# A helical minibinder against the mercuric resistance operon regulatory protein

The target, the mercuric resistance operon regulatory protein from Pseudomonadota: MKKAVHAVEAGDRMTVGRLAKAAGVGVETIRYYQGRGLLPIPKSTDGFRRYPASMIERIGFIKRAQGLGFSLDEVASLLDLEDGRNRRAIQSVTRKRLQQIDEKLGDLQRMQLALRDLLDQCEATGHAHPCPIIAALLRTAAQSPDASRA

The starting binder, 74 residues long: NELIRKLKQLLRATRELIRLLEEALRHVQAAPDPGPDREAMIRILRFFIREHKRFEREVEQDLRDAQAFAAAMQ

Folding the sequences together gives this model.
């Protein structure tokens, strides 16, 4: 008999305390997400609020997206796409993040090439002083008047 | 999985830049005739190394988060 017993009940309901424990967050985090519109507030039945098990996955999704640097407004857009409401918004957020990464990759590659050229020049001259690395870094520092870089 | 690939590329590029900066630092420190700007150069190289090591840790965390997110979505 090989009946798989790993099927999870779709209609299983739990208290907010059980949800918090299962999702690895405090109840205050659940309340905060509800106040931001990221989680629904289920209606009370007989004075009790019950949460479906799918909320565990939704909370996990919110936490992971925040860990990737999405703002809560951006997370709301991601959740709208998962709910089938706003594919264009999620595509815009994802594209923006990928563009930021591409820009940084370009910056690093330019710095690598410049630094490799300087190191090759120092080796070719056989002198560390006056080393082209020193002159180039001094020029770079002078061309970057941003106080955060000084 | 485009995000994961790009984060891996970024991590490799960051690590290579750190390696080159550390090589430049060793070159400057080992110079037999150091000149008047050597200490300023060392400070600048150490600053860039520190900044990019911090960035490397951030990218490593982002990659772990992206991999966990992708696994949860399957």
């Amino acid at each position: 008999m090989k009946k798989a017993v790993h099927a999870v009940e779709a209609g299983d309901r739990m208290t907010v305390g059980r949800l918090a424990k299962a999702a690895g967050v405090g109840v205050e985090t659940i309340r905060y997400y509800q106040g931001r519109g990221l989680l629904p507030i289920p209606k009370s039945t007989d004075g009790f609020r019950r949460y479906p098990a799918s909320m565990i996955e939704r909370i996990g999704f919110i936490k992971r997206a925040q860990g990737l640097g999405f703002s809560l407004d951006e997370v709301a857009s991601l959740l709208d796409l998962e709910d089938g409401r706003n594919r264009r918004a999620i595509q815009s957020v994802t594209r923006k993040r990928l563009q930021q990464i591409d820009e940084k990759l370009g910056d690093l590659q330019r710095m690598q090439l410049a630094l490799r050229d300087l190191l090759d020049q120092c080796e070719a001259t056989g002198h560390a002083h006056p080393c082209p690395i020193i002159a180039a870094l001094l020029r770079t520092a002078a061309q970057s008047p941003d106080a955060s870089r000084a | 999985n485009e995000l994961i690939r790009k984060l891996k590329q970024l991590l490799r590029a960051t690590r290579e830049l750190i390696r080159l900066l550390e090589e430049a630092l060793r070159h400057v420190q080992a110079a037999p005739d150091p000149g008047p700007d050597r200490e300023a150069m060392i400070r600048i190289l150490r600053f860039f190394i520190r900044e990019h090591k911090r960035f490397e840790r951030e990218v490593e965390q982002d990659l772990r988060d992206a991999q966990a997110f992708a696994a949860a979505m399957q």

## The site

The binder has two helices joined by a loop. Helix 1 lies along a helical stretch of the target, covering a nonpolar stripe formed by target Leu98, Ile101, Leu105, Leu108, Met111, Leu115 and Leu119. Salt bridges flank the stripe, linking binder Lys6 to target Asp102 and binder Glu16 to target Arg116. Helix 2 reaches other surfaces, including target Ile134 and Leu137.

All structures and outcomes here are computed predictions, untested by experiment. Each round makes substitutions in the binder and compares the result with the reference, the best design up to that point.

## The middle and margins of the interface

In round 1, T14M/G35S is predicted to bind more weakly than the starting design and is dropped. Binder Thr14, in helix 1, only grazes target Leu108, as binder Gly35, at the start of helix 2, does target His129. The variant cannot be placed reliably on the target, so its contacts offer no explanation, and neither substitution can be singled out.

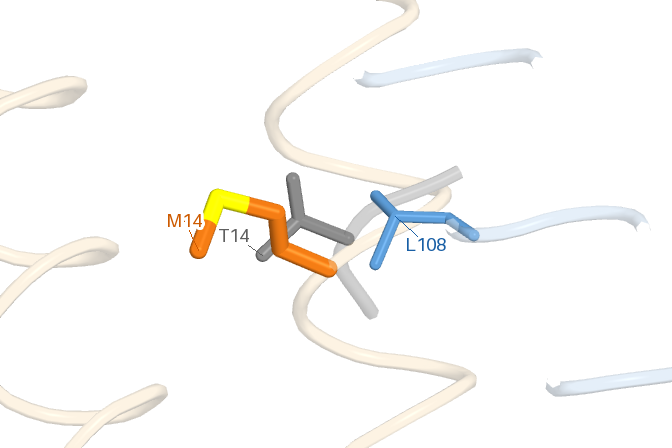
T14M beside target Leu108, with the old side chain in gray, the new one in orange and the target's residues in blue. Throughout, dashed lines are the polar contacts of just the one model drawn; only those that persist from model to model count as bonds in the text.

Round 2 tries H52Y, which scores below the reference. Binder His52, in helix 2, lies lightly against target Leu108 and Met111, and with tyrosine the binding geometry becomes uncertain. The longer side chain may fit poorly so near the stripe, and histidine stays.

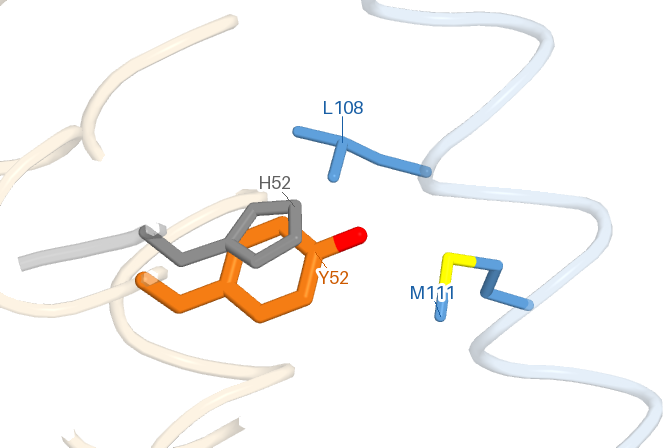
H52Y with target Leu108 and Met111.

With L7Y/P34D in round 3, predicted binding is about the same, and the pair is not kept. In helix 1, binder Tyr7 retains leucine's contact with target Ile101 and also reaches target Arg97. In the loop, binder Pro34 brushes target His129, whereas aspartate finds no lasting partner. The binder shifts, and its Asp62 loses a salt bridge to target Arg97, so gains and losses may cancel.

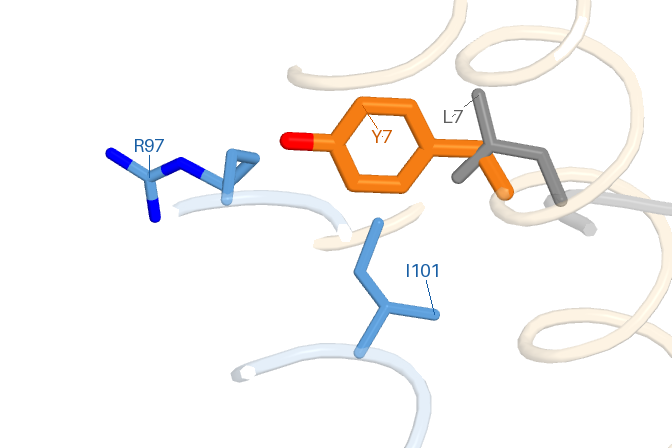
L7Y with target Arg97 and Ile101.

A24S, in round 4, scores level with the reference and is set aside. Binder Ala24, late in helix 1, skims target Leu115, Leu119 and Ile133, and serine skims the two leucines. Binder Phe48 gains a contact with target Ala141. Exchanging small side chains at such a loose contact seems to matter little.

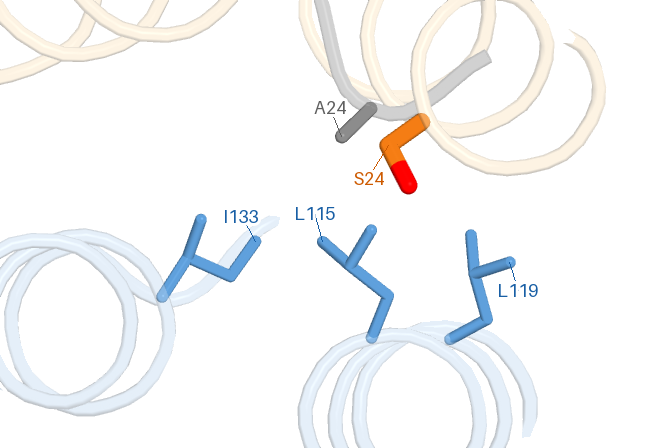
A24S near target Leu115, Leu119 and Ile133.

Round 5 tests L7Y alone, which is predicted to bind more tightly and becomes the reference. Tyrosine rests on target Ile101 as leucine did, and binder Asp62 again loses its salt bridge. Far along helix 1, binder His27 now meets target Leu119 and hydrogen bonds to target Glu123, so the benefit may come from how the whole helix settles. By comparison, P34D appears to have offset this gain in round 3.

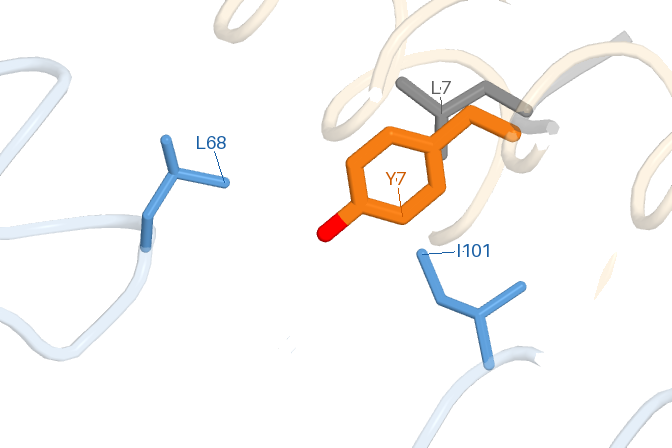
L7Y with target Leu68 and Ile101.

In round 6, L45M leaves predicted binding essentially unchanged, and leucine is retained. Binder Leu45, in helix 2, sits against target Leu137, while methionine sits against target Leu138. Binder Ile44 loses its own contact with that residue, and the hydrogen bond from binder His27 disappears. Either nonpolar side chain seems able to serve this patch.

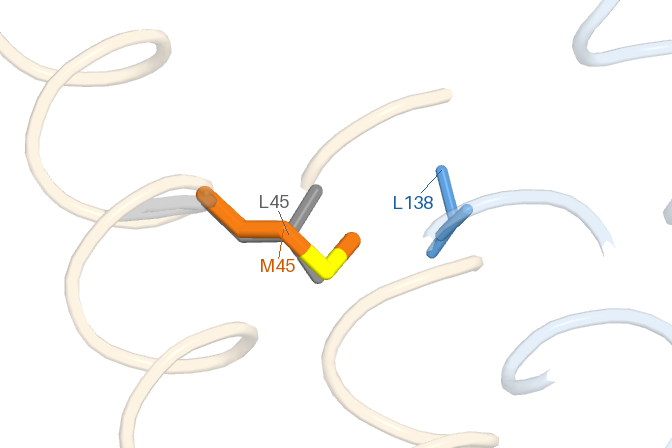
L45M beside target Leu138, with the old binder superimposed on the new pose.

## The nonpolar stripe and the target's tail

Round 7 combines L3H/L21Y, and predicted binding is far weaker. The two binder leucines meet widely separated parts of the stripe, position 3 at target Leu98 and position 21 at target Leu115. The variant has no dependable placement and is discarded. Rigid, more polar rings may suit these leucine partners poorly, although the cost of each is unknown.

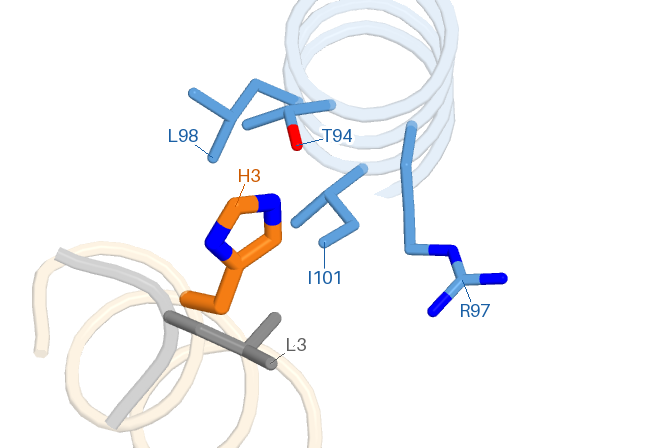
L3H among target Thr94, Arg97, Leu98 and Ile101.

L3W, in round 8, scores far below the reference and is rejected. Where binder Leu3 nestles against target Leu98, tryptophan leaves the complex without a well-defined arrangement. Tryptophan is also hydrophobic, which suggests that size and shape matter here as well.

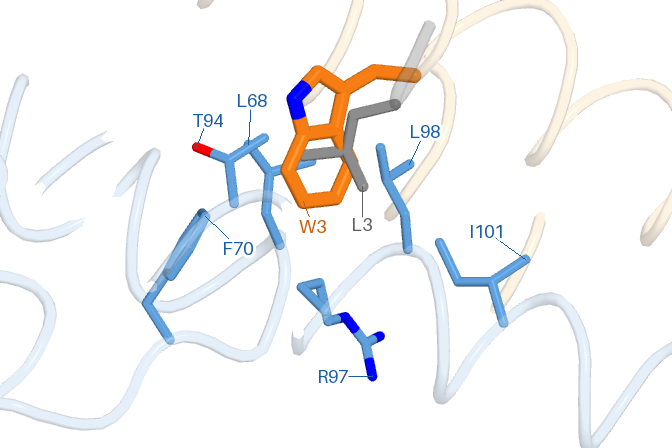
L3W with target Leu68, Phe70, Leu98 and Ile101.

Round 9, F47I, comes out even in the prediction and is not adopted. Binder Phe47, in helix 2, leans on Asp146 and Ala147 in the target's tail, whereas isoleucine makes no persistent contact. That interaction probably contributes little.

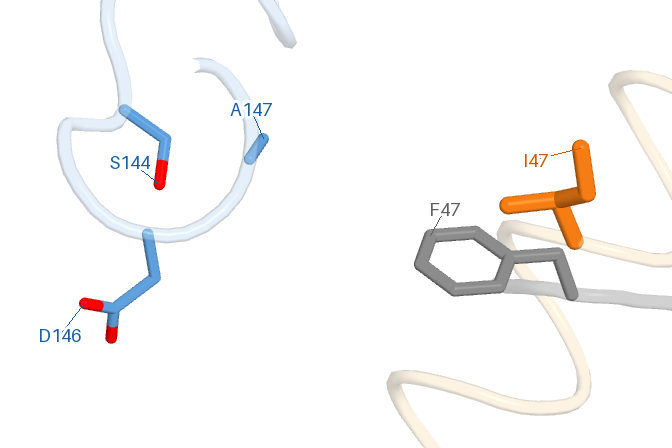
F47I near target Ser144, Asp146 and Ala147.

In round 10, K6Y is predicted to destabilize the complex greatly, so lysine stays. Binder Lys6 does two jobs: its hydrocarbon stem lies on target Leu98 and Ile101, and its charged tip pairs with target Asp102. The variant yields no trustworthy binding geometry. Tyrosine cannot form the salt bridge, a plausible cause alongside the bulk of its ring.

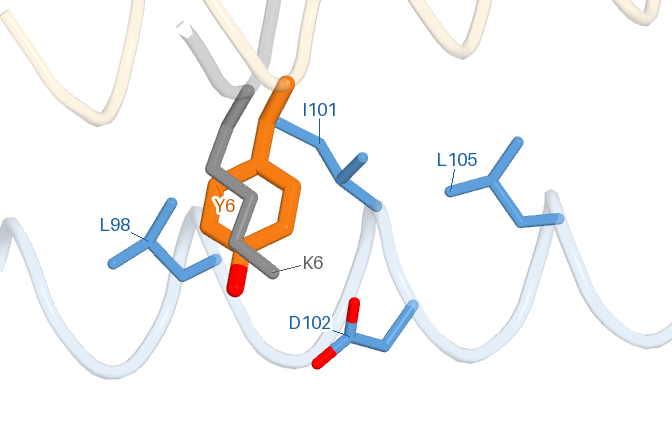
K6Y with target Leu98, Ile101, Asp102 and Leu105.

With L10E in round 11, the design comes out far behind in the prediction and is dropped. Binder Leu10 fits among target Ile101, Lys104 and Leu105, and the glutamate variant cannot be positioned with confidence. Stripping water from a carboxylate in this largely nonpolar spot probably costs more than the nearby lysine could repay.

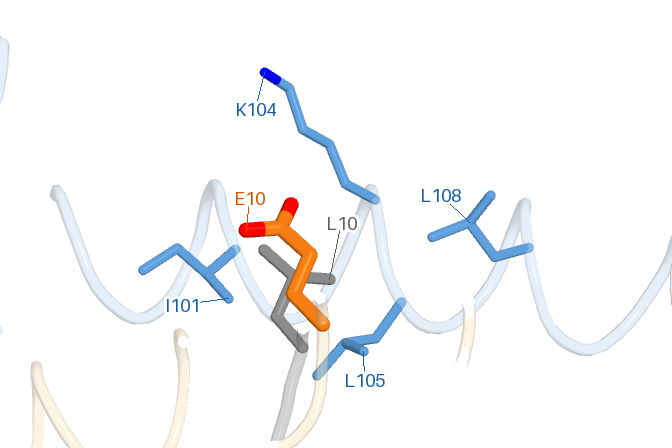
L10E among target Ile101, Lys104, Leu105 and Leu108.

Round 12 introduces A13K, which is predicted to bind more weakly. Binder Ala13 touches target Leu108, and its backbone hydrogen bonds to target Gln112. Lysine adds contact with target Leu105, but the hydrogen bond is lost, as is the salt bridge from binder Glu16 to target Arg116. Alanine, which is kept, may let the helices approach more closely.

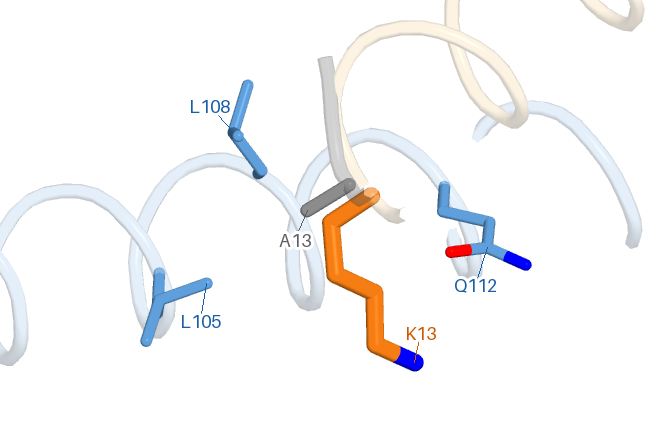
A13K with target Leu105, Leu108 and Gln112.

L17V, in round 13, is predicted to stabilize the complex and joins L7Y in the reference. Binder Leu17 contacts target Met111 and Gln112, and valine keeps both while adding target Leu108. Binder Tyr7 gains a hydrogen bond to target Arg97, and binder Leu20 reaches target Leu119. The shorter side chain may seat the helix better, even though binder His27 parts from target Glu123 and binder Arg19 nears the similarly charged target Arg116.

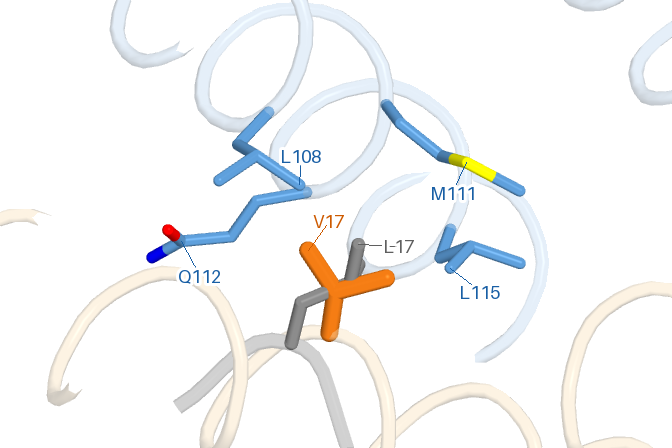
L17V with target Leu108, Met111, Gln112 and Leu115.

## The patch around target Ile134 and the flanking helix contacts

Round 14 pairs M41L/L45T, with no real change in predicted binding, and the reference stands. In helix 2, binder Met41 covers target Pro130 and Ile134, while leucine reaches only the latter. Binder Thr45 keeps only a faint contact with target Leu137. The patch appears to tolerate this lighter coverage.

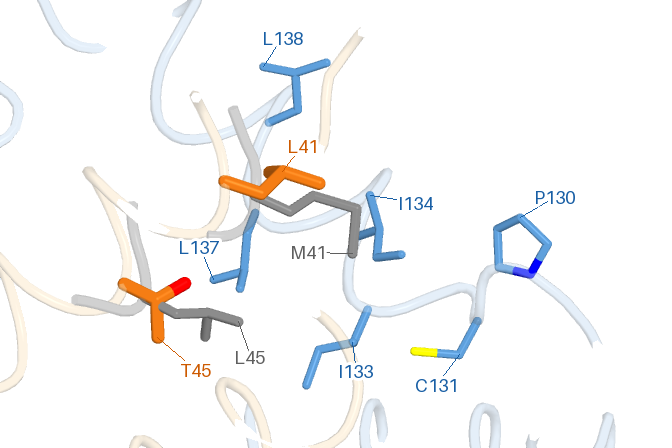
M41L/L45T with target Pro130, Ile134, Leu137 and Leu138.

In round 15, A24F/F55E scores on a par with the reference and is not carried forward. Binder Ala24 scarcely reaches target Leu119, whereas phenylalanine spreads over target Leu119, Cys122 and Ile134. In helix 2, binder position 55 trades packing against target Lys104 for a salt bridge to it. The binder shifts, and its Phe48 leaves target Ala141. New contacts evidently need not yield a net gain.

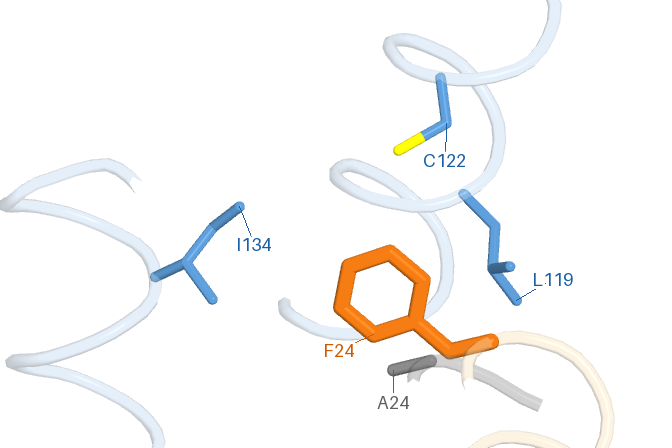
A24F with target Leu119, Cys122 and Ile134.

Predicted binding is weaker for Q9W/M41F in round 16, and both substitutions are dropped. Binder Trp9, in helix 1, lies on target Leu105 as glutamine did. Binder Phe41 holds target Ile134 but loses target Pro130. Both add bulk without finding new partners, and either could be responsible.

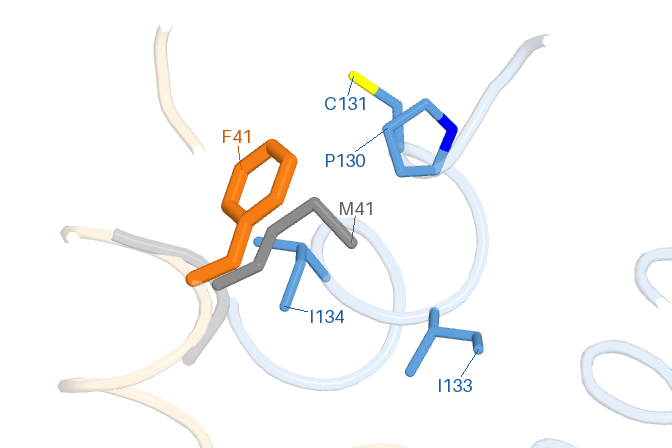
M41F with target Pro130, Cys131, Ile133 and Ile134.

Round 17 tries L3K, which is predicted to bind far more weakly. Lysine still touches target Leu98, but the binder moves. Its Lys6 gains packing against target Asp102, while its Leu10 leaves target Ile101 and its Phe48 leaves target Ala141. Leucine stays, and together with rounds 7 and 8 the result suggests that position 3 needs a nonpolar side chain of moderate size.

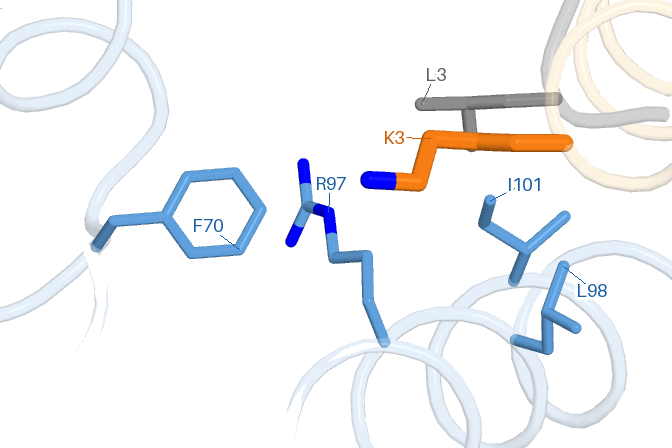
L3K with target Phe70, Arg97, Leu98 and Ile101.

M41A/A68E, in round 18, comes out far ahead in the prediction and becomes the reference. Binder Ala41 keeps target Ile134 and gives up target Pro130, while position 68, late in helix 2, has no stable target contact before or after. Binder Ala24, His27 and Val28 all gain contact with target Ile133, although binder Leu20 and Phe48 lose target Leu119 and Ala141, respectively. Removing methionine's bulk may let the end of helix 1 close onto the patch. However, neither substitution is tested alone, and the glutamate could act indirectly.

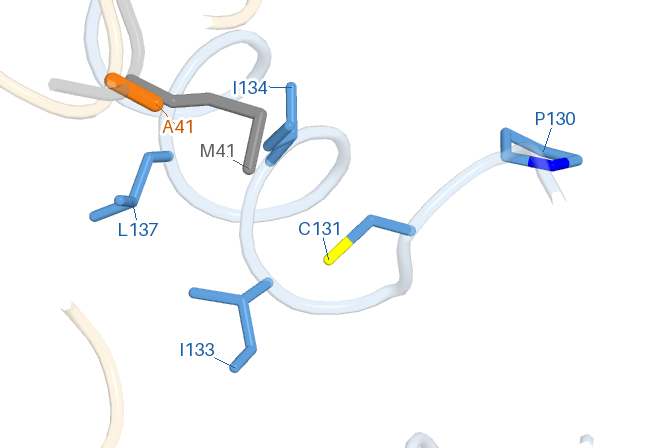
M41A with target Pro130, Ile133, Ile134 and Leu137.

In round 19, V28F scores below the reference and is not kept. Binder Val28 sits on target Ile133 and Ile134, whereas phenylalanine leaves the latter and extends to target Ala128, His129 and Pro130. The binder shifts, and helix 2 gains contacts with target Pro130 and Ile134. Meanwhile, binder Ala24 and His27 lose target Ile133, and the histidine also loses target Leu119. The ring may wedge the end of helix 1 away.

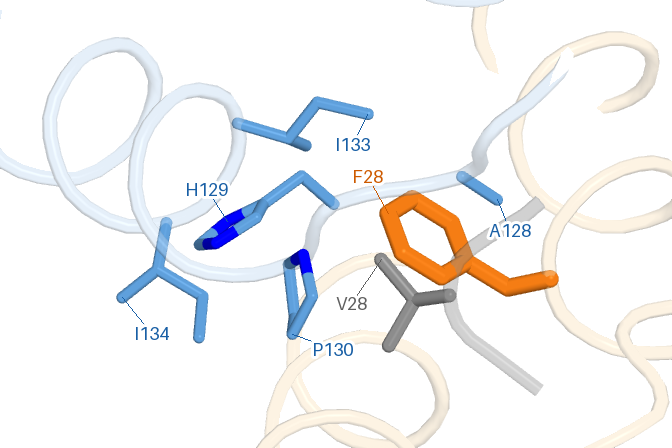
V28F with target Ala128, His129, Pro130, Ile133 and Ile134.

## The whole interface

The best design comes from round 18 and carries L7Y/L17V/M41A/A68E. Its predicted binding is far stronger than that of the starting design, and its interface is modelled with confidence.

Its sequence: NELIRKYKQLLRATREVIRLLEEALRHVQAAPDPGPDREAAIRILRFFIREHKRFEREVEQDLRDAQEFAAAMQ

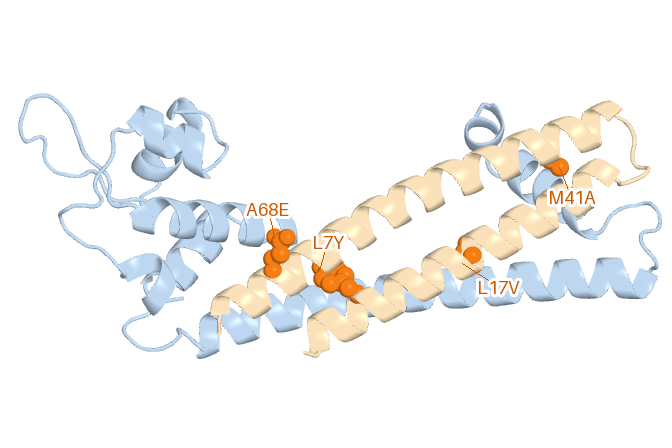
The final complex, with the target in pale blue, the binder in pale orange and side chains that differ from the start as orange spheres.

The predictions favor a binder whose first helix closely follows the target's nonpolar stripe. Binder positions 3 and 10 do best with leucine, and position 6 with a lysine that both packs and pairs with target Asp102. Tyrosine is preferred at binder position 7, with compact side chains further along: alanine at 13 and valine at 17.

Near the loop, the predictions favor binder Ala24, His27 and Val28 gathered around target Ile133, an arrangement that appears when binder Ala41 and Glu68 are introduced together. Binder positions 24, 45 and 47 are more forgiving in the variants tried. The changes to avoid are a charge at position 3 or 10, a long side chain at 13, and a bulky ring in place of binder Leu3, Lys6, Val28 or His52.